Our target was the carrier domain of the nonribosomal peptide synthetase easA from Emericella nidulans.

Its sequence was: ALSTETERRLARVWVAALNTSKEFGANAHFFRVGGDSVTAMRLVALARTAQPPILLSVSDVFKHPVLSDMANTIANSE

We started from this 78-residue minibinder: NERVVLSREERERFLEDLRREARRRLKERKGLSDERIDRILDRVRRIVRTNFELGFDGDELKEAFLAIVDHFVAIERQ

Predicted structure:
């Protein structure tokens, strides 16, 4: 289950980047749920359009592909 | 000017420069054949080209290119 607002916001960006109707829990792994290098770039671009912006690099996505871990790399946003 | 959108020709030239620099760096490392290096770099160029319209600036494109190269190099070692 998603426990932080950052995780909930990130999950919505994942849905948009992957163009899917899936719901993602905290342990979801971006590349196991259908992500690839193309959608990783898309995720980074879409995250910037969030309000407030979610600032990720493509490297962050590869280093921290699990949703909760990825959310933790995003600064202390609430 | 970070607001200037690169023309199609400028983007391809930029990608070729990145490919050349990345190729030079990878050839200095042991364990990768020239054929494998070129295959990885061609694939990464296609991935980044697919995402040109996402609004990345030049520094962001460079970051994405190199991050995806590192990802594919790591996969090759498995």

Every structure and binding outcome here came from a model, and none was measured.

The first variant was V48W, in the binder's second helix, where Val48 rested against the target's Met41. The computed verdict was strongly detrimental, so the starting design remained the incumbent, our best so far. The variant could not be placed on the target with confidence. Tryptophan was probably too bulky for the space that valine had occupied.

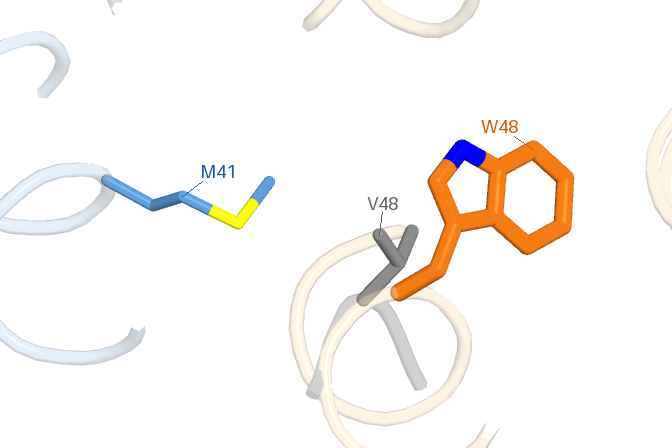
V48W beside the target's Met41, with the old side chain in gray, the new one in orange and the target in blue. Each close-up shows one of several predicted models, with close polar atoms joined by dashes; only those that persist from model to model count as bonds in the text.

Next came E60Q, in the third helix, where the binder's Glu60 formed a salt bridge with the target's Arg48. The mutation was predicted to be about neutral for binding and was not kept. The uncharged glutamine only grazed that arginine, which suggested that the bridge was worth little in this design.

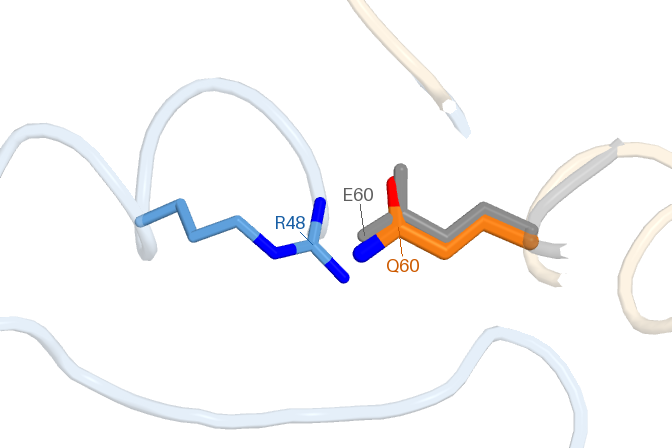
E60Q and the target's Arg48.

G55W and A67E came together. The binder's Gly55, in a loop, brushed the target's Arg48, while its Ala67, in the third helix, lay against the target's Val58 and Ser59. This variant showed greatly reduced predicted binding and was dropped. No reliable bound arrangement emerged. Burying a charge in alanine's place could have been responsible, as could replacing a flexible glycine with a large ring.

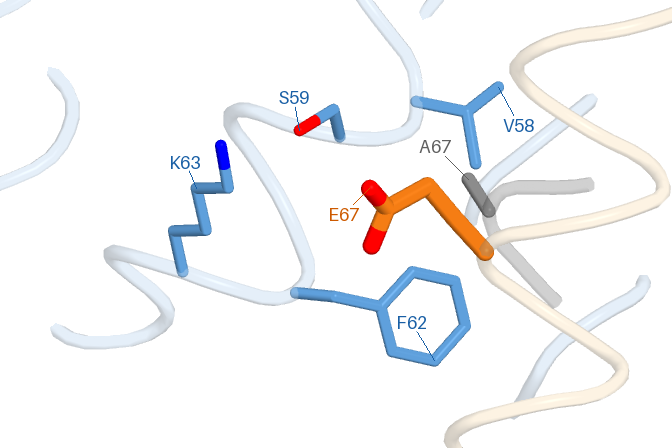
A67E among the target's Val58, Ser59, Phe62 and Lys63.

Another variant paired N51F with F56I. In the binder's second helix, Asn51 touched the target's Met41, and in the following loop, Phe56 covered the target's Met41, Val44 and Ala45. As modelled, it fell far short of the incumbent. Its position on the target was uncertain, so we could only suspect crowding at one site, lost coverage at the other, or both.

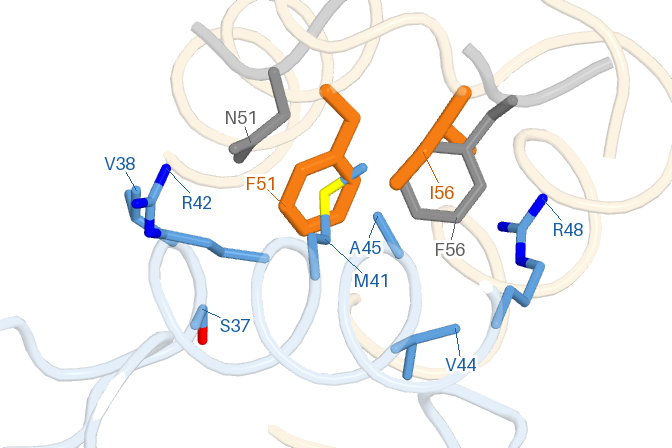
N51F and F56I laid onto the earlier design's pose, with target residues including Met41, Val44 and Ala45.

F72T replaced a phenylalanine in the binder's third helix that just reached the target's Ser37. In the modelled complex, the variant bound about as favorably as the incumbent, which stayed. Threonine made no lasting contact, and the binder's Ala67 traded the target's Val58 for Phe62. The phenyl ring had apparently contributed little.

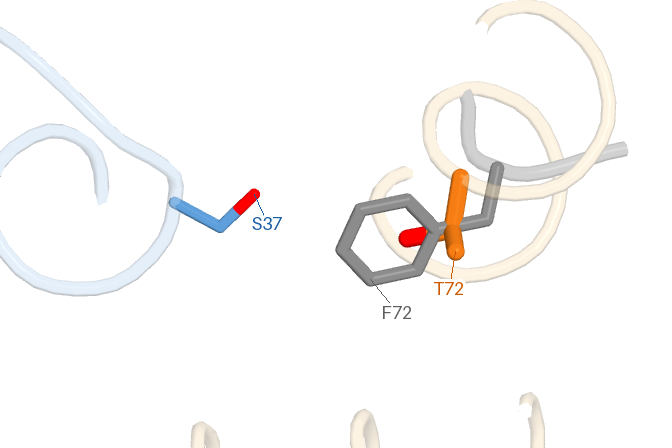
F72T near the target's Ser37.

Then V48M was combined with N51F, changing two residues of the binder's second helix that both leaned on the target's Met41. The prediction came back strongly detrimental, and neither mutation was kept. There was no trustworthy complex to inspect, but two larger side chains may have left too little room for that methionine.

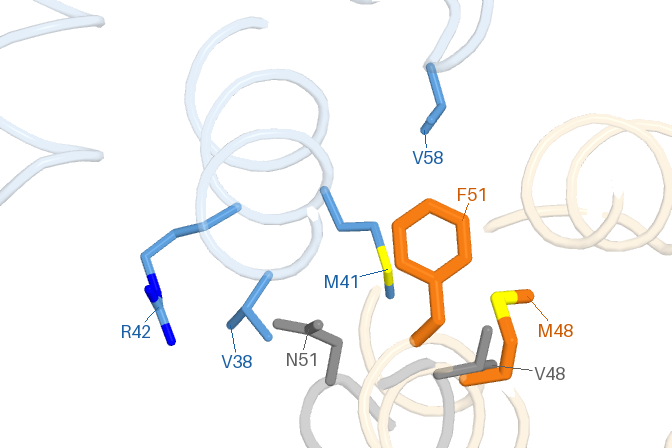
V48M and N51F with the target's Val38, Met41, Arg42 and Val58.

N51A, on its own, shortened the binder asparagine that touched the target's Met41. It was expected to benefit binding, and this variant became the incumbent. Alanine still met Met41, although the binder's Val48 eased off that residue and its Leu54 lost the target's Ala45. A small nonpolar group plausibly suited the methionine better than a polar amide, which is costly to remove from water. A snug site would also fit the poor predictions for both variants with phenylalanine here.

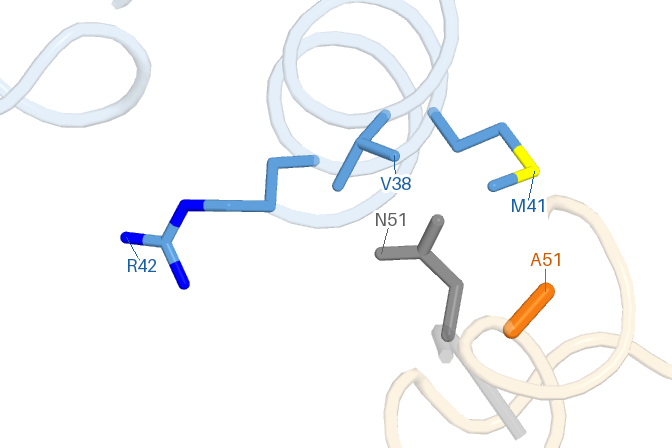
N51A facing the target's Val38, Met41 and Arg42.

On that background came E63D and F72H, both in the third helix. The binder's Glu63 hydrogen-bonded to the backbone of the target's Val58 and Ser59 and pressed against that valine, while its Phe72 skimmed the target's Ser37. The variant showed improved predicted binding, and both mutations were carried forward. Aspartate kept the backbone bonds and added a hydrogen bond to the target's Ser59 side chain. Histidine made only light contact with Ser37, and the binder's Leu54 regained the target's Ala45. The shorter acid may have fitted this polar site more closely, but neither mutation was tested alone.

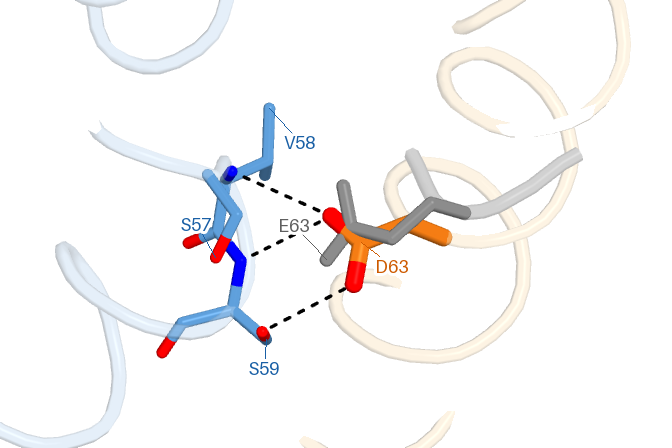
E63D beside the target's Ser57, Val58 and Ser59.

I47V and I68A trimmed two binder isoleucines. Ile47, in the second helix, sat on the target's Ser37, and Ile68, in the third, spanned the target's Ser37, Met41 and Phe62. When assessed, the pair was predicted to underperform the incumbent and was set aside. Valine held Ser37 and added Met41, but alanine scarcely reached Phe62. Contacts appeared elsewhere with the target's Val38 and Phe31, while others went, including the bond from the binder's Asp63 to the target's Val58 backbone. A hollow at position 68 seemed the likelier cause, though it was not isolated.

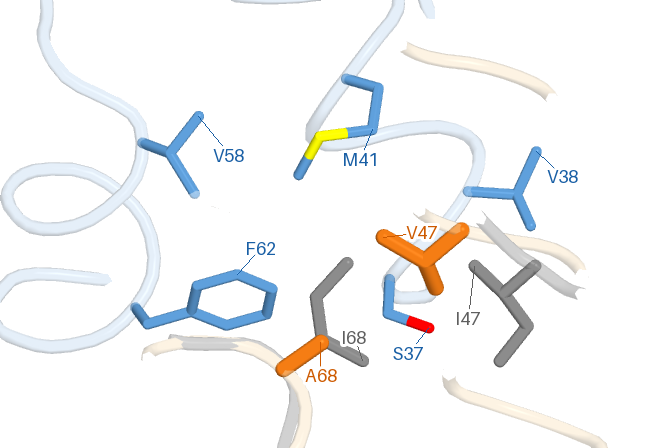
I47V and I68A with the target's Ser37, Val38, Met41, Val58 and Phe62.

A64P changed an alanine within the binder's third helix that nestled against the target's Met41 and Val58. In the computed complex, it bound far less favorably than the incumbent, so alanine stayed. Proline touched only Val58, and the neighboring binder residue, Asp63, lost both bonds to the target's backbone. Proline lacks the amide hydrogen that a helix relies on, so it probably distorted the turn holding the aspartate.

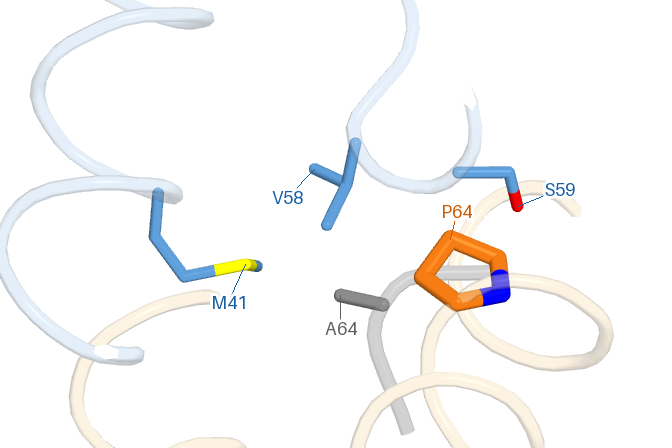
A64P next to the target's Met41, Val58 and Ser59.

R25I arrived with I68M. The binder's Arg25, in the first helix, had no regular contact with the target, whereas its Ile68 lay across the target's Ser37, Met41 and Phe62. The modelled verdict was detrimental, and the incumbent stood. Methionine reached the same partners, but the binder's Ala64 lost the target's Met41, and its Gly55 lost a backbone hydrogen bond to the target's Arg48. Branched isoleucine may have filled the site more firmly than flexible methionine, though R25I could also have mattered.

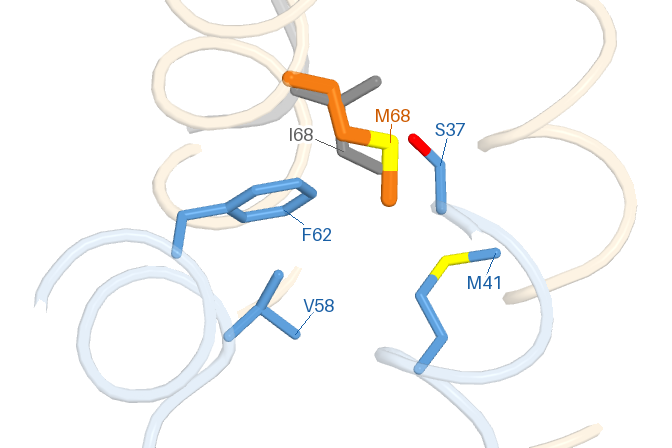
I68M among the target's Ser37, Met41, Val58 and Phe62.

E60Q then returned, together with V69A. In the binder's third helix, Glu60 still had its salt bridge to the target's Arg48, and Val69 had no steady partner on the target. The pair was predicted to be beneficial, and it gave us a new incumbent. Glutamine only brushed the target's Val44 and Arg48, and alanine stayed off the interface. The binder's Ile68 gained the target's Val58, while its Gly55 lost the bond to the target's Arg48 and its Ala64 left the target's Met41. Since E60Q alone had been neutral earlier, the gain might have come from V69A, the combination or the changed background. The contacts did not settle it.

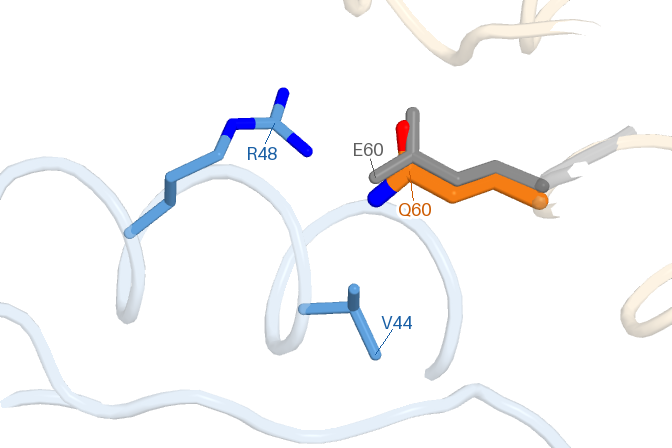
E60Q with the target's Val44 and Arg48.

D17E lengthened an acidic residue in the binder's first helix that made no sustained contact with the target. The variant showed essentially unchanged predicted binding and was not adopted. Glutamate found no partner either, and keeping the same charge away from the interface presumably disturbed little.

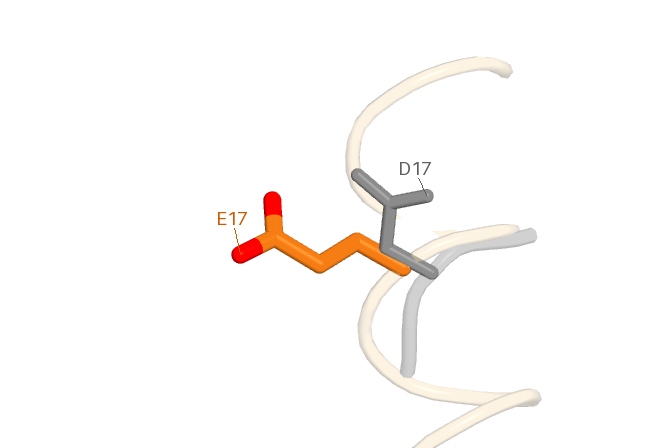
D17E, with no target residue near enough to draw.

S7N and K62R changed Ser7, in an early loop of the binder, and Lys62, in its third helix. Neither consistently touched the target. By the computed assessment, this variant performed like the incumbent, which we retained. Both new side chains stayed out of the interface, and these conservative polar swaps were apparently easy to accommodate.

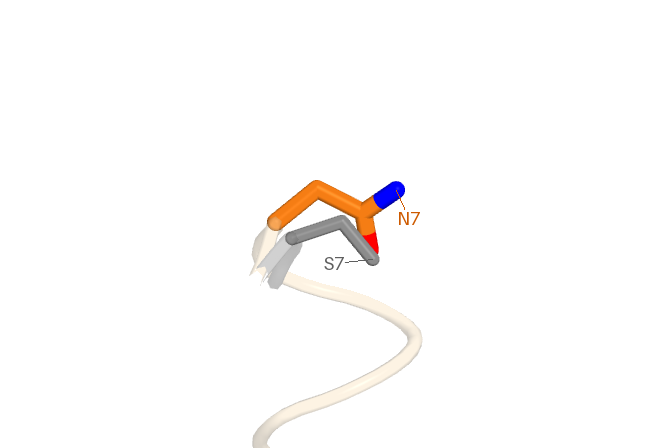
S7N, with no target residue within drawing range.

E28D shortened a glutamate of the binder's first helix that did not engage the target. In the modelled complex, it bound about as favorably as the incumbent and was not carried forward. Aspartate did not engage the target either, which probably explained why the length made little difference.

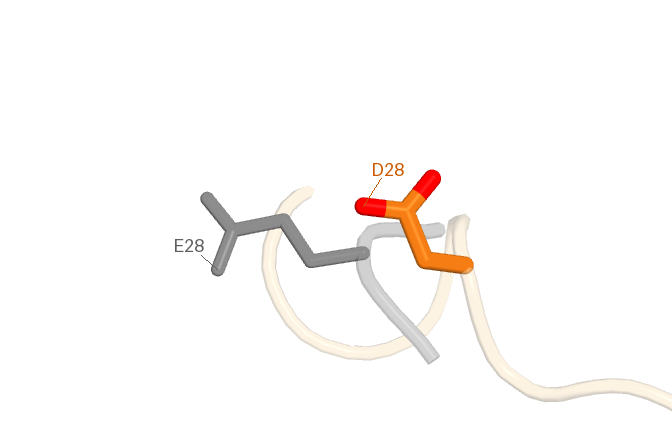
E28D, too far from the target for any of its residues to appear.

E9R and L15E also lay in the binder's first helix, where neither Glu9 nor Leu15 had a stable target contact. The predicted verdict was strongly detrimental, and both were discarded. The new residues made no steady contact themselves, yet the binder's Ile68 lost the target's Val58, and its His72 lost a hydrogen bond it had by then formed with the target's Ser37. The effect therefore looked indirect. Putting a charge in leucine's place might have loosened the binder's fold, though the charge reversal at position 9 could not be excluded.

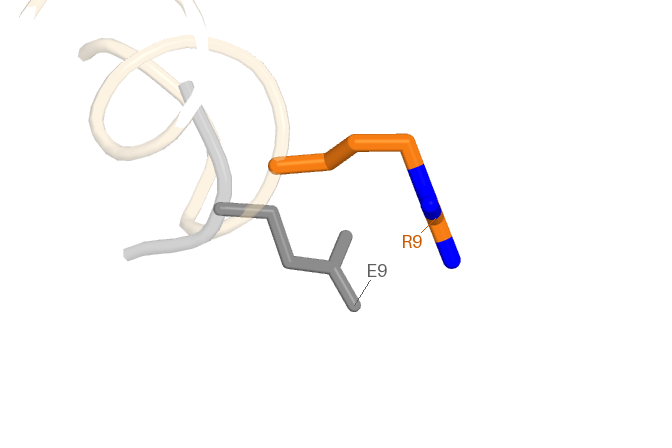
E9R, with no target residue close enough to show.

V48I was paired with Q60E. The binder's Val48, in the second helix, now only grazed the target's Met41, and its Gln60, in the third, lightly touched the target's Val44 and Arg48. Relative to the incumbent, the pair was expected to be detrimental and was rejected. Isoleucine gained no firmer hold on Met41, glutamate restored the salt bridge, and the binder's Ile68 lost the target's Val58. Either extra bulk at 48 or the returning charge could have shifted the packing, and the bridge evidently did not make up the difference.

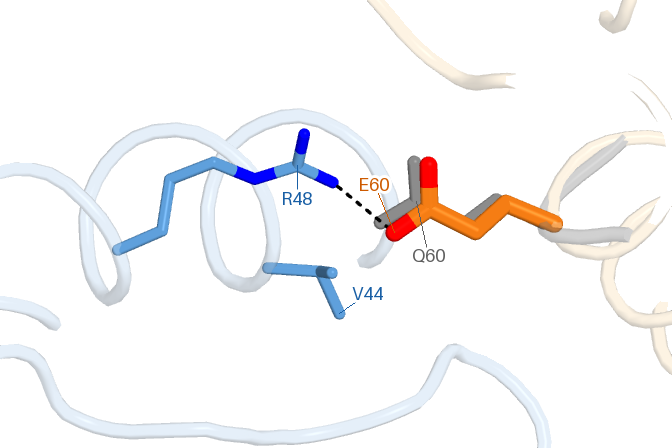
Q60E near the target's Val44 and Arg48.

F56I was then tried by itself. From the binder's loop, Phe56 lay over the target's Met41, Val44 and Val58. The variant showed greatly reduced predicted binding, so phenylalanine stayed. Isoleucine retained only Met41. Being hydrophobic was apparently insufficient here, and the patch seemed to need the reach and breadth of the ring.

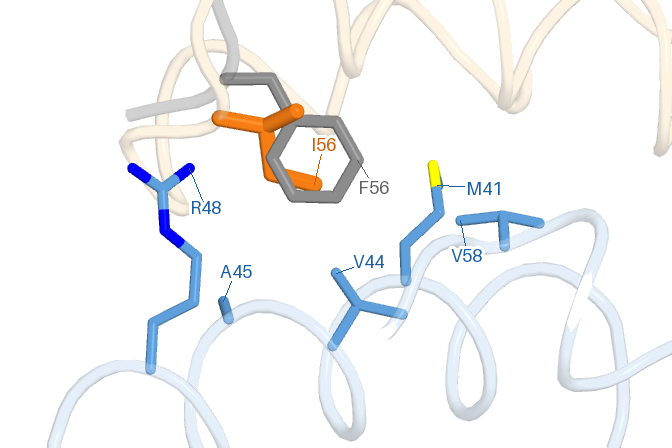
F56I with the target's Met41, Val44, Ala45, Arg48 and Val58.

The best design overall thus carried N51A, E60Q, E63D, V69A and F72H. It was predicted to bind far better than the starting design, with a confidently modelled interface.

Its sequence was: NERVVLSREERERFLEDLRREARRRLKERKGLSDERIDRILDRVRRIVRTAFELGFDGDQLKDAFLAIADHHVAIERQ

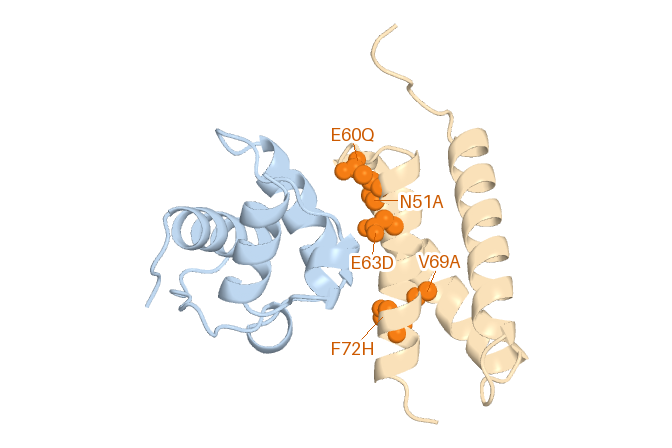
The whole final complex, with the target in pale blue, the binder in pale orange and the side chains that differ from the start as orange spheres.

So what did this target want from a binder? The predictions favored close nonpolar packing over its Met41, Val44, Val58 and Phe62. On the binder, the clearest case was the aromatic ring at 56. Branched Ile68 also appeared to be preferred, although its replacements came only in pairs. Around these, the binder's Leu54 covered the target's Met41 and Ala45, its Ile47 met the target's Ser37, and its His71 met the target's Phe62. The predictions favored small side chains at the other close contacts, with alanine at binder positions 51, 64 and 67 and nothing tried that was larger than valine at 48.

For polar contacts, the favored design used the binder's Asp63 to hold the target's backbone at Val58 and Ser59, along with that serine's side chain, and the binder's His72 to hydrogen-bond to the target's Ser37. Their benefit was seen only jointly. A salt bridge to the target's Arg48 appeared dispensable.

The predictions went against proline at binder position 64 and isoleucine at 56. They also went against variants that included bulk at 48, 51 or 55, or a charge at 67. Away from the interface they tolerated conservative polar swaps, but disfavored reversing the charge at 9 while making Leu15 acidic, probably because the contact residues depended on the fold behind them.